Minibinder substitutions against a bacterial HEAT repeat protein

A tryptophan, set in a helix among arginines and other aromatic residues, was the most distinctive residue of the site. The target was a bacterial HEAT repeat domain-containing protein, possibly a single domain of it, and the binder was a 63-residue minibinder. All structures were computed, and each effect on binding was judged from a model's assessment of the interface, not measured.

Target sequence: MARGALADLFERDDLAGLYEVAQRSPAKVIRFLVGRLYGSAEGRSPAVRALGQVVGDQSLVTEDRAVDQLRRFMWALNDESGAVPYGVPEAIGEVLVQRPELQDAFLPPLCSMLTVAEMAQTGRIERGVVWALGRVGPVVATCCPEAVAVIEQAATDHADEQTRLTAQAALQVINAR

Starting binder sequence: SNYQLLPMIFAGDYYDQLVEMAKGKSLDETVELIKELMEEDEAPIPDESSIRRFARKVLRKAA

Folding the sequences together gives this model.
Amino acid sequence: MARGALADLFERDDLAGLYEVAQRSPAKVIRFLVGRLYGSAEGRSPAVRALGQVVGDQSLVTEDRAVDQLRRFMWALNDESGAVPYGVPEAIGEVLVQRPELQDAFLPPLCSMLTVAEMAQTGRIERGVVWALGRVGPVVATCCPEAVAVIEQAATDHADEQTRLTAQAALQVINAR
Amino acid sequence: SNYQLLPMIFAGDYYDQLVEMAKGKSLDETVELIKELMEEDEAPIPDESSIRRFARKVLRKAA
């Protein structure tokens, strides 16, 4: 089967084009982006931002469907195998930026990935959680002050340089006045 | 490996639709159905053994 229109738009970084297709077929675009999220290399990818915009748009995706998608992402983060796909915590963050009404339900469990010993993430997923919390912004300090303390510690002395830099950037946003 | 991909894509109502579509199909027919749906979504195709394992799960639910 030849590569279709979504792949062409995605590879050209045409997020507006992907969003236009989502007007007609939001579920198909979401499944496509989830597939690309699982295949993404380290770092932010266009799939993360596009998932935030599509899943976050009430005119395309009902609240129940957005909640269901967020629950699936949280399930992937809690999977005992440790094979959590990169970009999942970042995608959660992007959705919560667009749907602040879902932050009460989903921001605390996302924060628990830093603060609760049994839930704590390491490595690239930990960095992704820190990035996502920075993306959500100042509400994190109100909701989850213990998570901010973990981010402050990471910004100061985390062994991984990229995690230190991500934490520093997150704090600039979280602490913005 | 993207072993989480199939249950992530085929979730909720879409999983129920897949189960309904698989009723009466053989394992090989269900594998081809899953591949066709993945191709329509322009999603990566996981390895054959992962698809077969997932297809067996679908068929057990369809029975």
């Amino acid at each position: 089967m030849a590569r279709g229109a979504l792949a062409d738009l995605f590879e050209r970084d045409d997020l507006a084009g992907l969003y236009e297709v989502a007007q007609r077929s939001p579920a198909k675009v979401i499944r496509f982006l989830v597939g690309r999220l699982y295949g993404s290399a380290e770092g932010r990818s266009p799939a993360v931002r596009a998932l935030g915009q599509v899943v976050g748009d009430q005119s395309l995706v009902t609240e129940d469907r957005a909640v269901d998608q967020l629950r699936r992402f949280m399930w992937a983060l809690n999977d005992e195998s440790g094979a959590v796909p990169y970009g999942v915590p970042e995608a959660i963050g992007e959705v919560l930026v667009q749907r602040p009404e879902l932050q009460d339900a989903f921001l605390p469990p996302l924060c628990s990935m830093l603060t609760v010993a049994e839930m704590a993430q390491t490595g690239r997923i930990e960095r992704g959680v820190v990035w996502a919390l920075g993306r959500v912004g100042p509400v994190v300090a109100t909701c989850c002050p213990e998570a901010v303390a973990v981010i402050e510690q990471a910004a100061t002395d985390h062994a991984d340089e990229q995690t230190r830099l991500t934490a520093q950037a997150a704090l600039q946003v979280i602490n913005a006045r | 490996s993207n072993y989480q991909l199939l249950p992530m894509i085929f979730a909720g109502d879409y999983y129920d639709q897949l189960v309904e579509m698989a009723k009466g199909k053989s394992l090989d027919e269900t594998v081809e159905l899953i591949k066709e749906l993945m191709e329509e979504d322009e999603a990566p195709i996981p390895d054959e053994s992962s698809i077969r394992r997932f297809a067996r799960k679908v068929l057990r639910k369809a029975a």

Every substitution was made in the binder. Each trial was built on and compared with the parent, the best design up to that point.

Trial 1. Glutamate went in place of Asp41, which formed a salt bridge with target Arg31, and lysine in place of Glu42, a loop residue that hydrogen-bonded to the backbone of target Ala5, Leu6 and Ala7. The variant was predicted to bind far less strongly than the parent. It could not be placed reliably. Those target residues begin a helix, where exposed backbone NH groups suit a carboxylate, so lysine was a plausible cause.

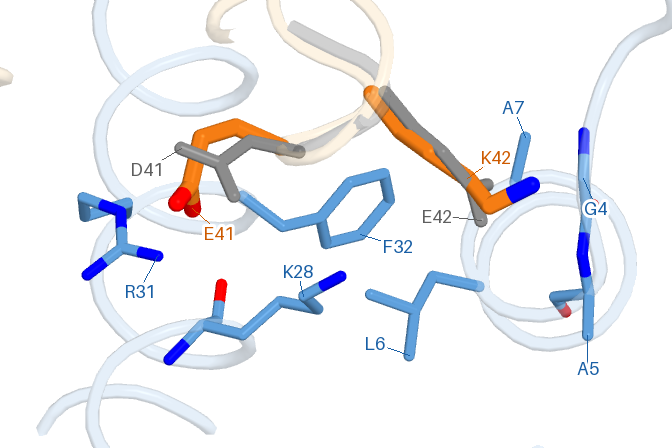
Lys42 and Glu41 overlaid on the parent's pose near target Ala5, Leu6, Ala7 and Arg31, with old side chains gray, new ones orange and target residues blue. Here and below, any dashes link polar atoms that lie close in one sampled model; the discussion ignores those that don't recur across predictions.

Trial 2. Leucine went in place of Tyr14, which lay against target Arg31, and arginine in place of Glu40, which grazed target Lys28. Predicted affinity was sharply reduced. No dependable pose emerged. The pair removed an aromatic partner for the arginine and put positive charge near the lysine, either of which could have hurt.

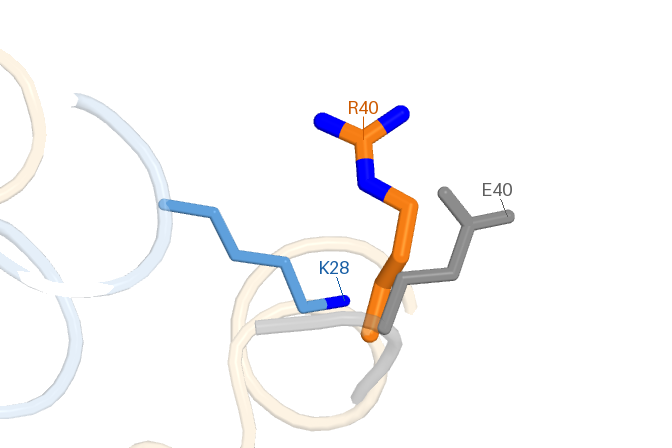
Arginine in place of Glu40, with target Lys28.

Trial 3. Leucine went in place of both Ile9, which touched target Arg31, and Ala43, which had no steady contact. The modelled grip on the target loosened. Leu9 met target Arg31 and Val34, and Leu43 reached Arg31, but binder Gln4 lost its hydrogen bond to target Tyr38 and its packing against Tyr38 and Ala76. The new contacts may have shifted the binder's first helix.

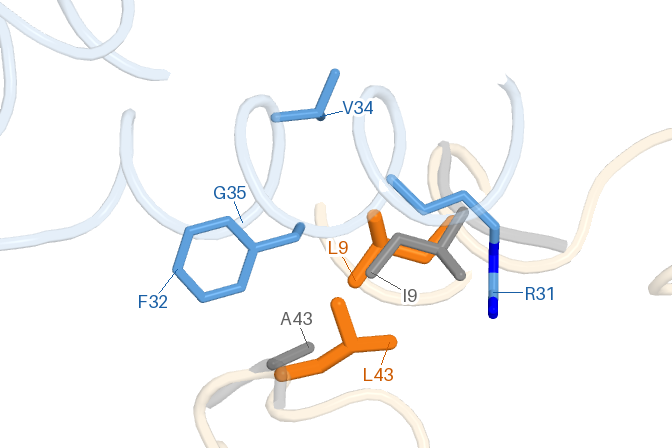
Leucines in place of Ile9 and Ala43, with target Arg31, Phe32, Val34 and Gly35.

Trial 4. Phenylalanine went in place of Leu5, which rested on target Tyr38, and asparagine in place of Glu40, near target Lys28. The complex was expected to be much looser than the parent's. Its geometry was too uncertain to read. A rigid ring may have fitted poorly beside the tyrosine, or the lost negative charge may have mattered.

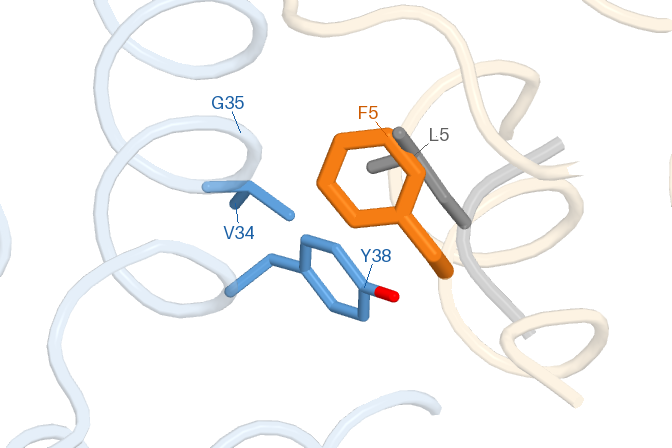
Phenylalanine in place of Leu5, with target Val34, Gly35 and Tyr38.

Trial 5. Arginine went in place of Leu5, the neighbor of target Tyr38, and phenylalanine in place of Tyr14, beside target Arg31. The binder's predicted hold loosened greatly. Again no trustworthy pose was found. Both replacements for Leu5 were larger, which hinted at limited room, although neither was tested alone.

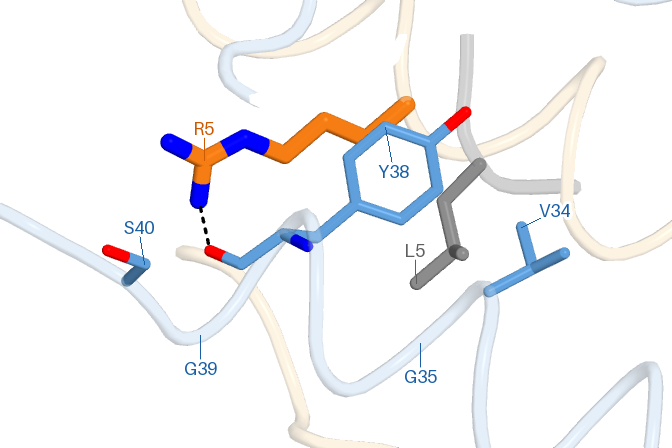
Arginine in place of Leu5, with target Val34, Gly35 and Tyr38.

Trial 6. Glycine went in place of Ser1 and valine in place of Ala43, both loop residues without steady target contacts. In the model, this variant seemed to bind more strongly, and it became the parent. Val43 settled against target Phe32 and Gly35, while Gly1 only brushed target Ala83. Modest added nonpolar contact was a possible explanation, though the two effects were not separated.

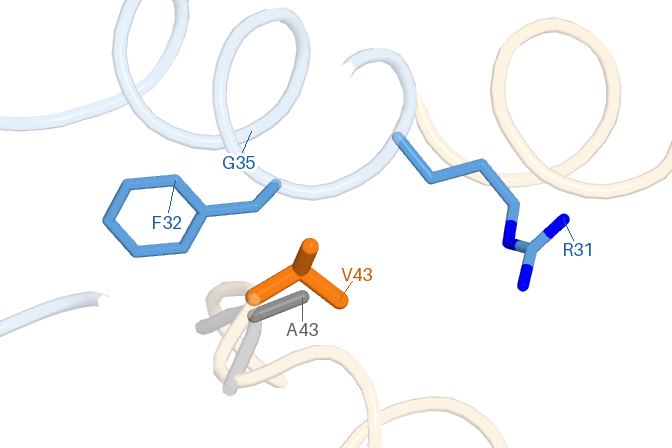
Valine in place of Ala43, with target Arg31, Phe32 and Gly35.

Trial 7. Serine went in place of Ala11, which touched target Arg72, and lysine in place of Glu36, which had no regular partner on the target. Predicted affinity improved, and both substitutions were carried forward. Ser11 kept the Arg72 contact, Lys36 stayed clear of the interface, and binder Gln4 gained a hydrogen bond to the backbone of target Ala76. The benefit may have been indirect, through better seating of the binder's first helix.

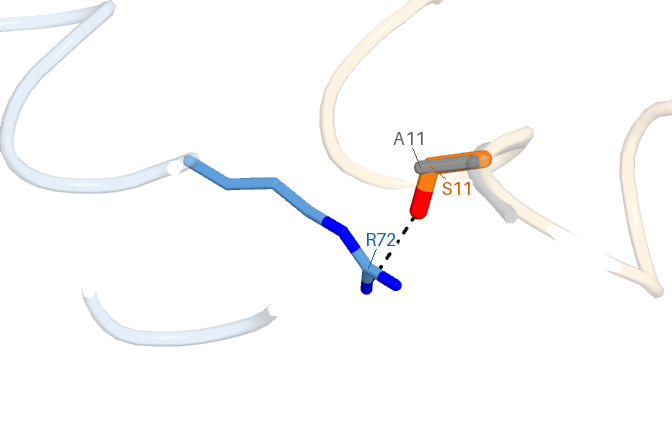
Serine in place of Ala11, with target Arg72.

Trial 8. Glutamine went in place of Pro7, which lay against target Trp75, and lysine in place of Gln17, which made no lasting target contact. The computed grip tightened, making this variant the parent. Gln7 still lay against the tryptophan, Lys17 found no partner, and binder Val43 eased away from target Phe32 and Gly35. The contacts did not explain the gain, but replacing proline may have steadied the binder's first helix.

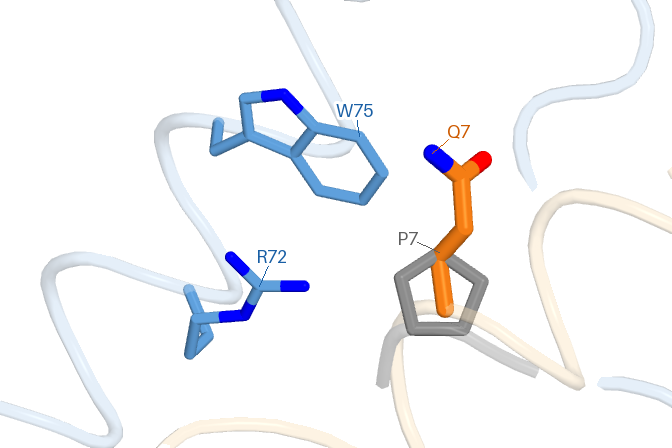
Glutamine in place of Pro7, with target Arg72 and Trp75.

Trial 9. Glycine went in place of Ser11, which contacted target Arg72, and phenylalanine in place of Tyr14, which contacted target Arg31. The predicted complex was looser than the parent's. Phe14 retained its contact, whereas Gly11 hardly reached Arg72. The missing side chain at position 11 or the missing hydroxyl at position 14 could have been responsible.

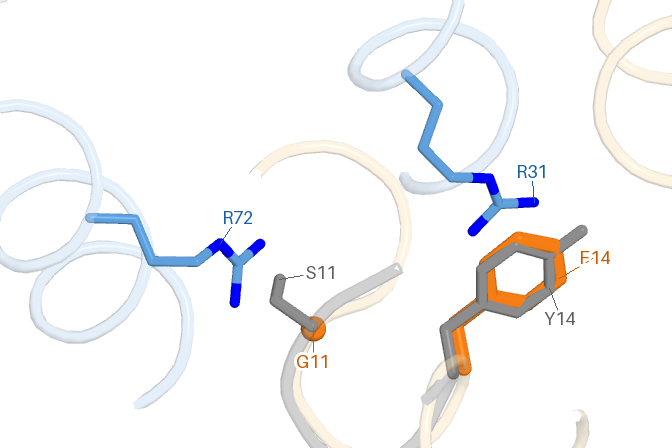
Phenylalanine in place of Tyr14 and glycine in place of Ser11, with target Arg31 and Arg72.

Trial 10. Tryptophan went in place of Tyr14, next to target Arg31, and lysine in place of Glu42, which bonded to the target backbone from Ala5 to Ala7. The modelled hold became far looser. The binder had no well-defined position. As in trial 1, lysine could not accept the glutamate's hydrogen bonds, so the result said little about tryptophan itself.

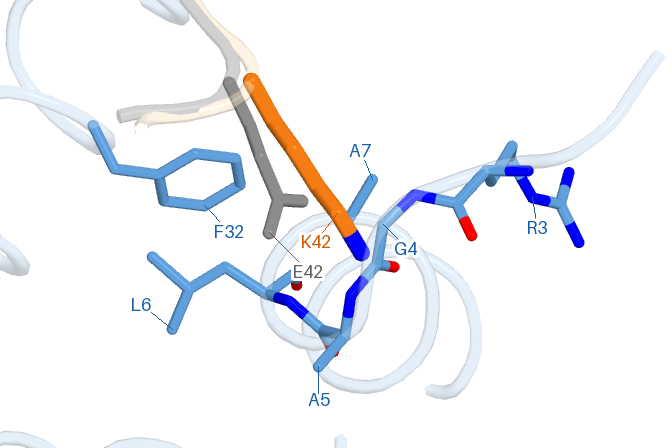
Lysine in place of Glu42, overlaid on the parent's pose near target Ala5, Leu6, Ala7 and Phe32.

Trial 11. Alanine went in place of Gln4, which hydrogen-bonded to target Tyr38, Asp79 and the Ala76 backbone. Arginine went in place of Met8, which nestled among target Val34, Tyr38, Arg72, Phe73 and Trp75. Binding was predicted to be much weaker than the parent's. Ala4 touched only target Ala83, and Arg8 turned toward Tyr38 and Asp79, forming a hydrogen bond and a salt bridge. These apparently could not repay the loss of the glutamine's bonds and the methionine's largely hydrophobic packing.

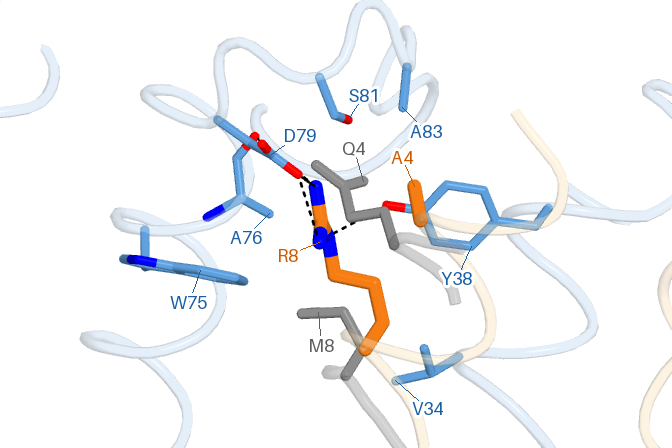
Arginine in place of Met8 and alanine in place of Gln4, with target Val34, Tyr38, Trp75 and Asp79.

Trial 12. Phenylalanine went in place of Tyr14, against target Arg31, and glutamine in place of Glu42, at the start of the target's first helix. Computed affinity was reduced. Phe14 stayed on Arg31, although binder Asp41 stopped packing there. Gln42 kept its bonds to the backbone of target Leu6 and Ala7 but lost the one to Ala5. A neutral amide seemed only a partial stand-in for the carboxylate, though Phe14 may have contributed to the loss.

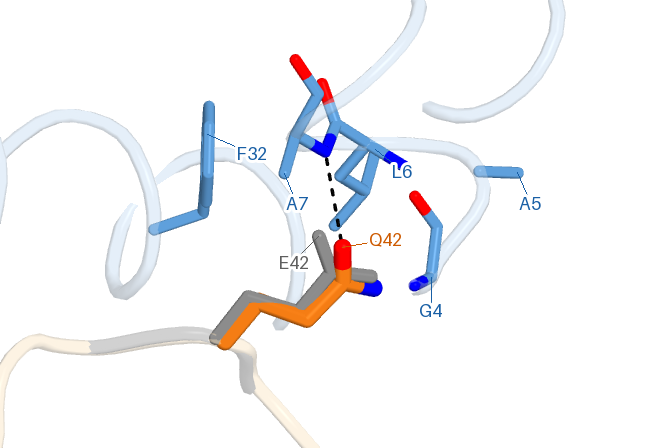
Glutamine in place of Glu42, with target Gly4, Ala5, Leu6, Ala7 and Phe32.

Trial 13. Aspartate went in place of Ser11, beside target Arg72, and lysine in place of Glu42, which capped the target's first helix. The predicted grip loosened greatly. Asp11 made a salt bridge with Arg72, but Lys42 lost the backbone bonds and touched only target Phe32, and binder Met8 left target Trp75. Losing the cap probably outweighed the new charge pair.

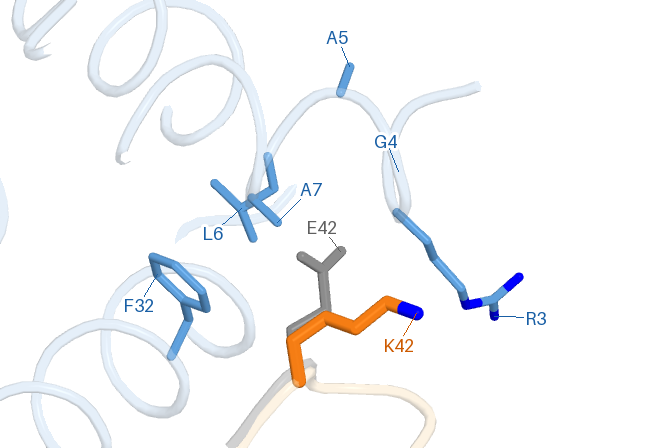
Lysine in place of Glu42, with target Ala5, Leu6, Ala7 and Phe32.

Trial 14. Lysine went in place of Tyr14, which leaned on target Arg31, and aspartate in place of Glu40, which had a backbone hydrogen bond with target Lys28. The modelled complex was far looser than the parent's. Asp40 kept that bond, while Lys14 brought positive charge close to Arg31. Salt bridges from binder Asp13 to target Arg65 and from binder Asp41 to target Lys28 disappeared. Repulsion on this basic surface was a likely contributor.

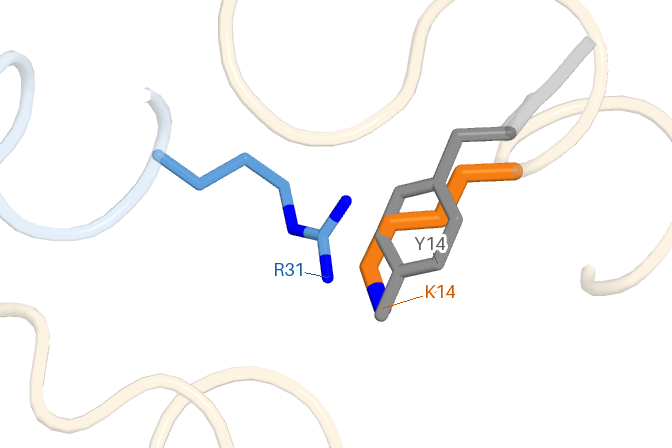
Lysine in place of Tyr14, with target Arg31.

Trial 15. Phenylalanine went in place of Gln4, the hydrogen-bonding partner of target Tyr38, Ala76 and Asp79, and isoleucine in place of Val43, which skimmed target Arg31, Phe32 and Gly35. The expected hold on the target loosened. Ile43 sat more closely against Arg31 and Phe32, but Phe4 made only glancing contacts, and binder Met8 lost touch with target Tyr38 and Trp75. Despite the aromatic surroundings, position 4 seemed to need a polar side chain.

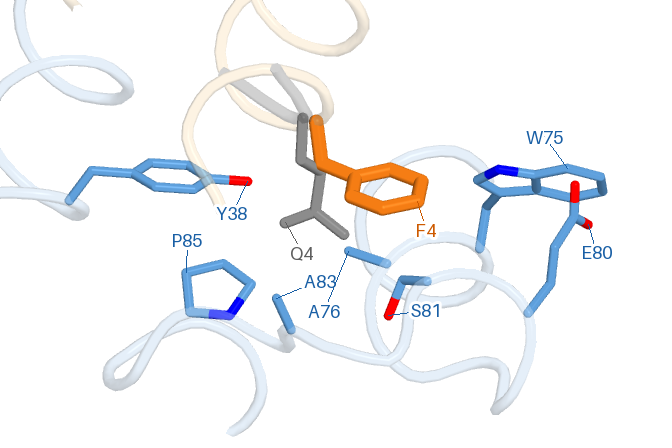
Phenylalanine in place of Gln4, with target Tyr38, Trp75, Ala76 and Glu80.

Trial 16. Isoleucine went in place of Asp13, which paired with target Arg65, and phenylalanine in place of Glu42, which bonded to the target backbone from Ala5 to Ala7. The variant appeared in the prediction to bind far less strongly. No credible arrangement was obtained. Neither nonpolar side chain could reproduce the polar interactions it displaced, which probably explained the drop.

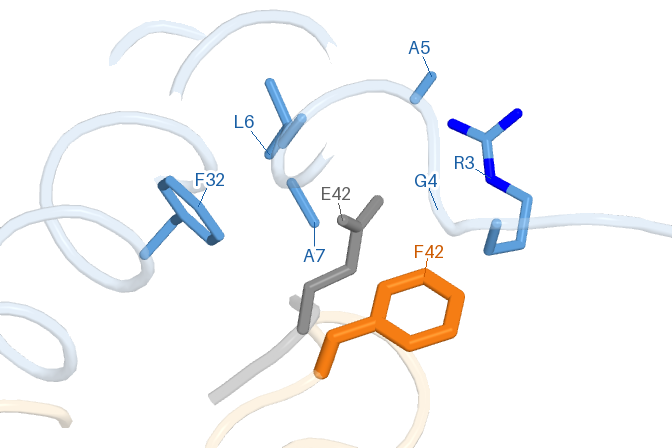
Phenylalanine in place of Glu42, with target Ala5, Leu6, Ala7 and Phe32.

Trial 17. Glutamate went in place of Ile9, which lay against target Arg31 and Val34, and phenylalanine in place of Tyr14, also against Arg31. Predicted affinity fell steeply. The pose was unresolved. Phe14 had accompanied smaller losses in trials 9 and 12, so suspicion fell on Glu9, whose charge may have been unwelcome beside the valine despite the nearby arginine.

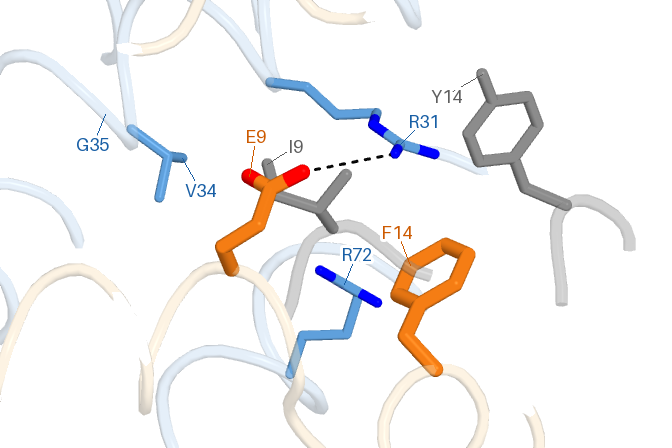
Glutamate in place of Ile9 and phenylalanine in place of Tyr14, with target Arg31 and Val34.

Trial 18. Asparagine went in place of both Gln7, which rested against target Trp75, and Glu42, the cap on the target's first helix. The computed grip loosened a great deal. Asn7 had no steady contact, and Asn42 gave up the cap, keeping target Phe32 and making a backbone hydrogen bond with target Arg36. Binder Gln4 also lost its bonds to target Tyr38 and Ala76. Both replacements were probably too short to reach the original partners.

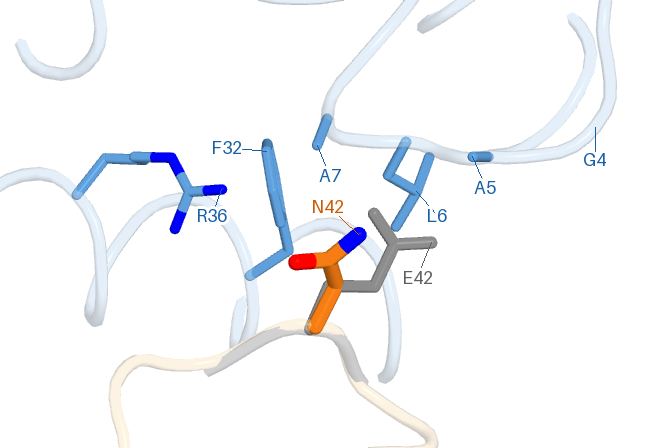
Asparagine in place of Glu42, with target Ala5, Leu6, Ala7, Phe32 and Arg36.

Trial 19. Glutamine went in place of Ser11, which touched target Arg72, and glutamate in place of Tyr14, which touched target Arg31. The complex was predicted to be looser than the parent's. Gln11 added a backbone hydrogen bond with Arg72, and Glu14 formed salt bridges with both arginines. However, binder Met8 withdrew from target Val34 and Trp75, and binder Asp13 lost target Arg65. The new polar contacts seemingly came at the cost of better existing ones.

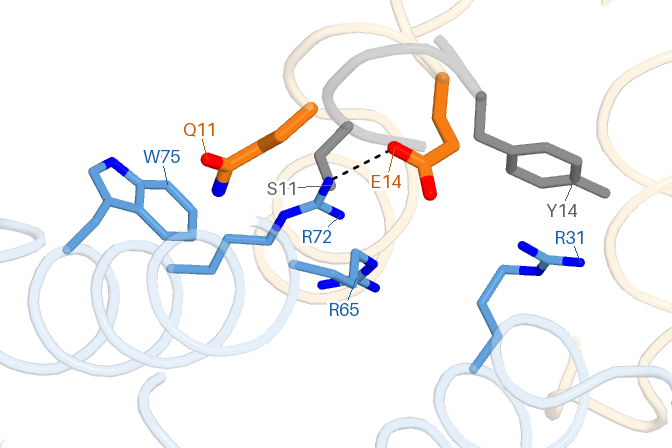
Glutamate in place of Tyr14 and glutamine in place of Ser11, with target Arg31, Arg65, Arg72 and Trp75.

The best design was the trial 8 variant, carrying Gly1, Gln7, Ser11, Lys17, Lys36 and Val43. It was predicted to bind far better than the starting design, and its interface was modelled with confidence.

Final binder sequence: GNYQLLQMIFSGDYYDKLVEMAKGKSLDETVELIKKLMEEDEVPIPDESSIRRFARKVLRKAA

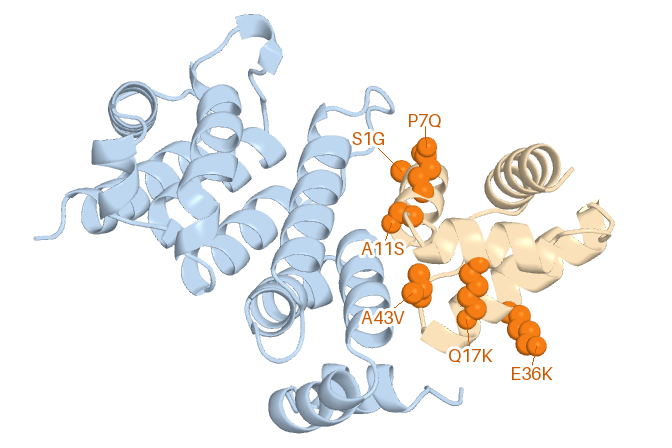
The whole final complex, with the target pale blue, the binder pale orange and side chains that differ from the start as orange spheres.

Because substitutions came in pairs, the preferences at single positions remained inferences. The predictions most consistently favored glutamate at binder position 42, capping the target helix at Ala5 to Ala7, with glutamine the least damaging alternative tried. In the binder's first helix, they favored Gln4 for hydrogen bonds to target Tyr38, Ala76 and Asp79, and a flexible hydrophobic Met8 among target Val34, Tyr38, Phe73 and Trp75. Around these, they favored Leu5 against target Tyr38, Gln7 against target Trp75, and Ile9 against target Arg31 and Val34.

Along the target's basic surface, the favored binder residues were Tyr14 against Arg31, a small Ser11 beside Arg72, Asp13 opposite Arg65, and acidic Glu40 and Asp41 near Lys28 and Arg31. Valine suited binder position 43, where larger side chains appeared only in variants predicted to be weaker. The predictions argued against positive charge at binder positions 14, 40 and 42, charge at the hydrophobic positions 5, 8 and 9, and new salt bridges gained at the expense of the helix cap or the packing around binder Met8.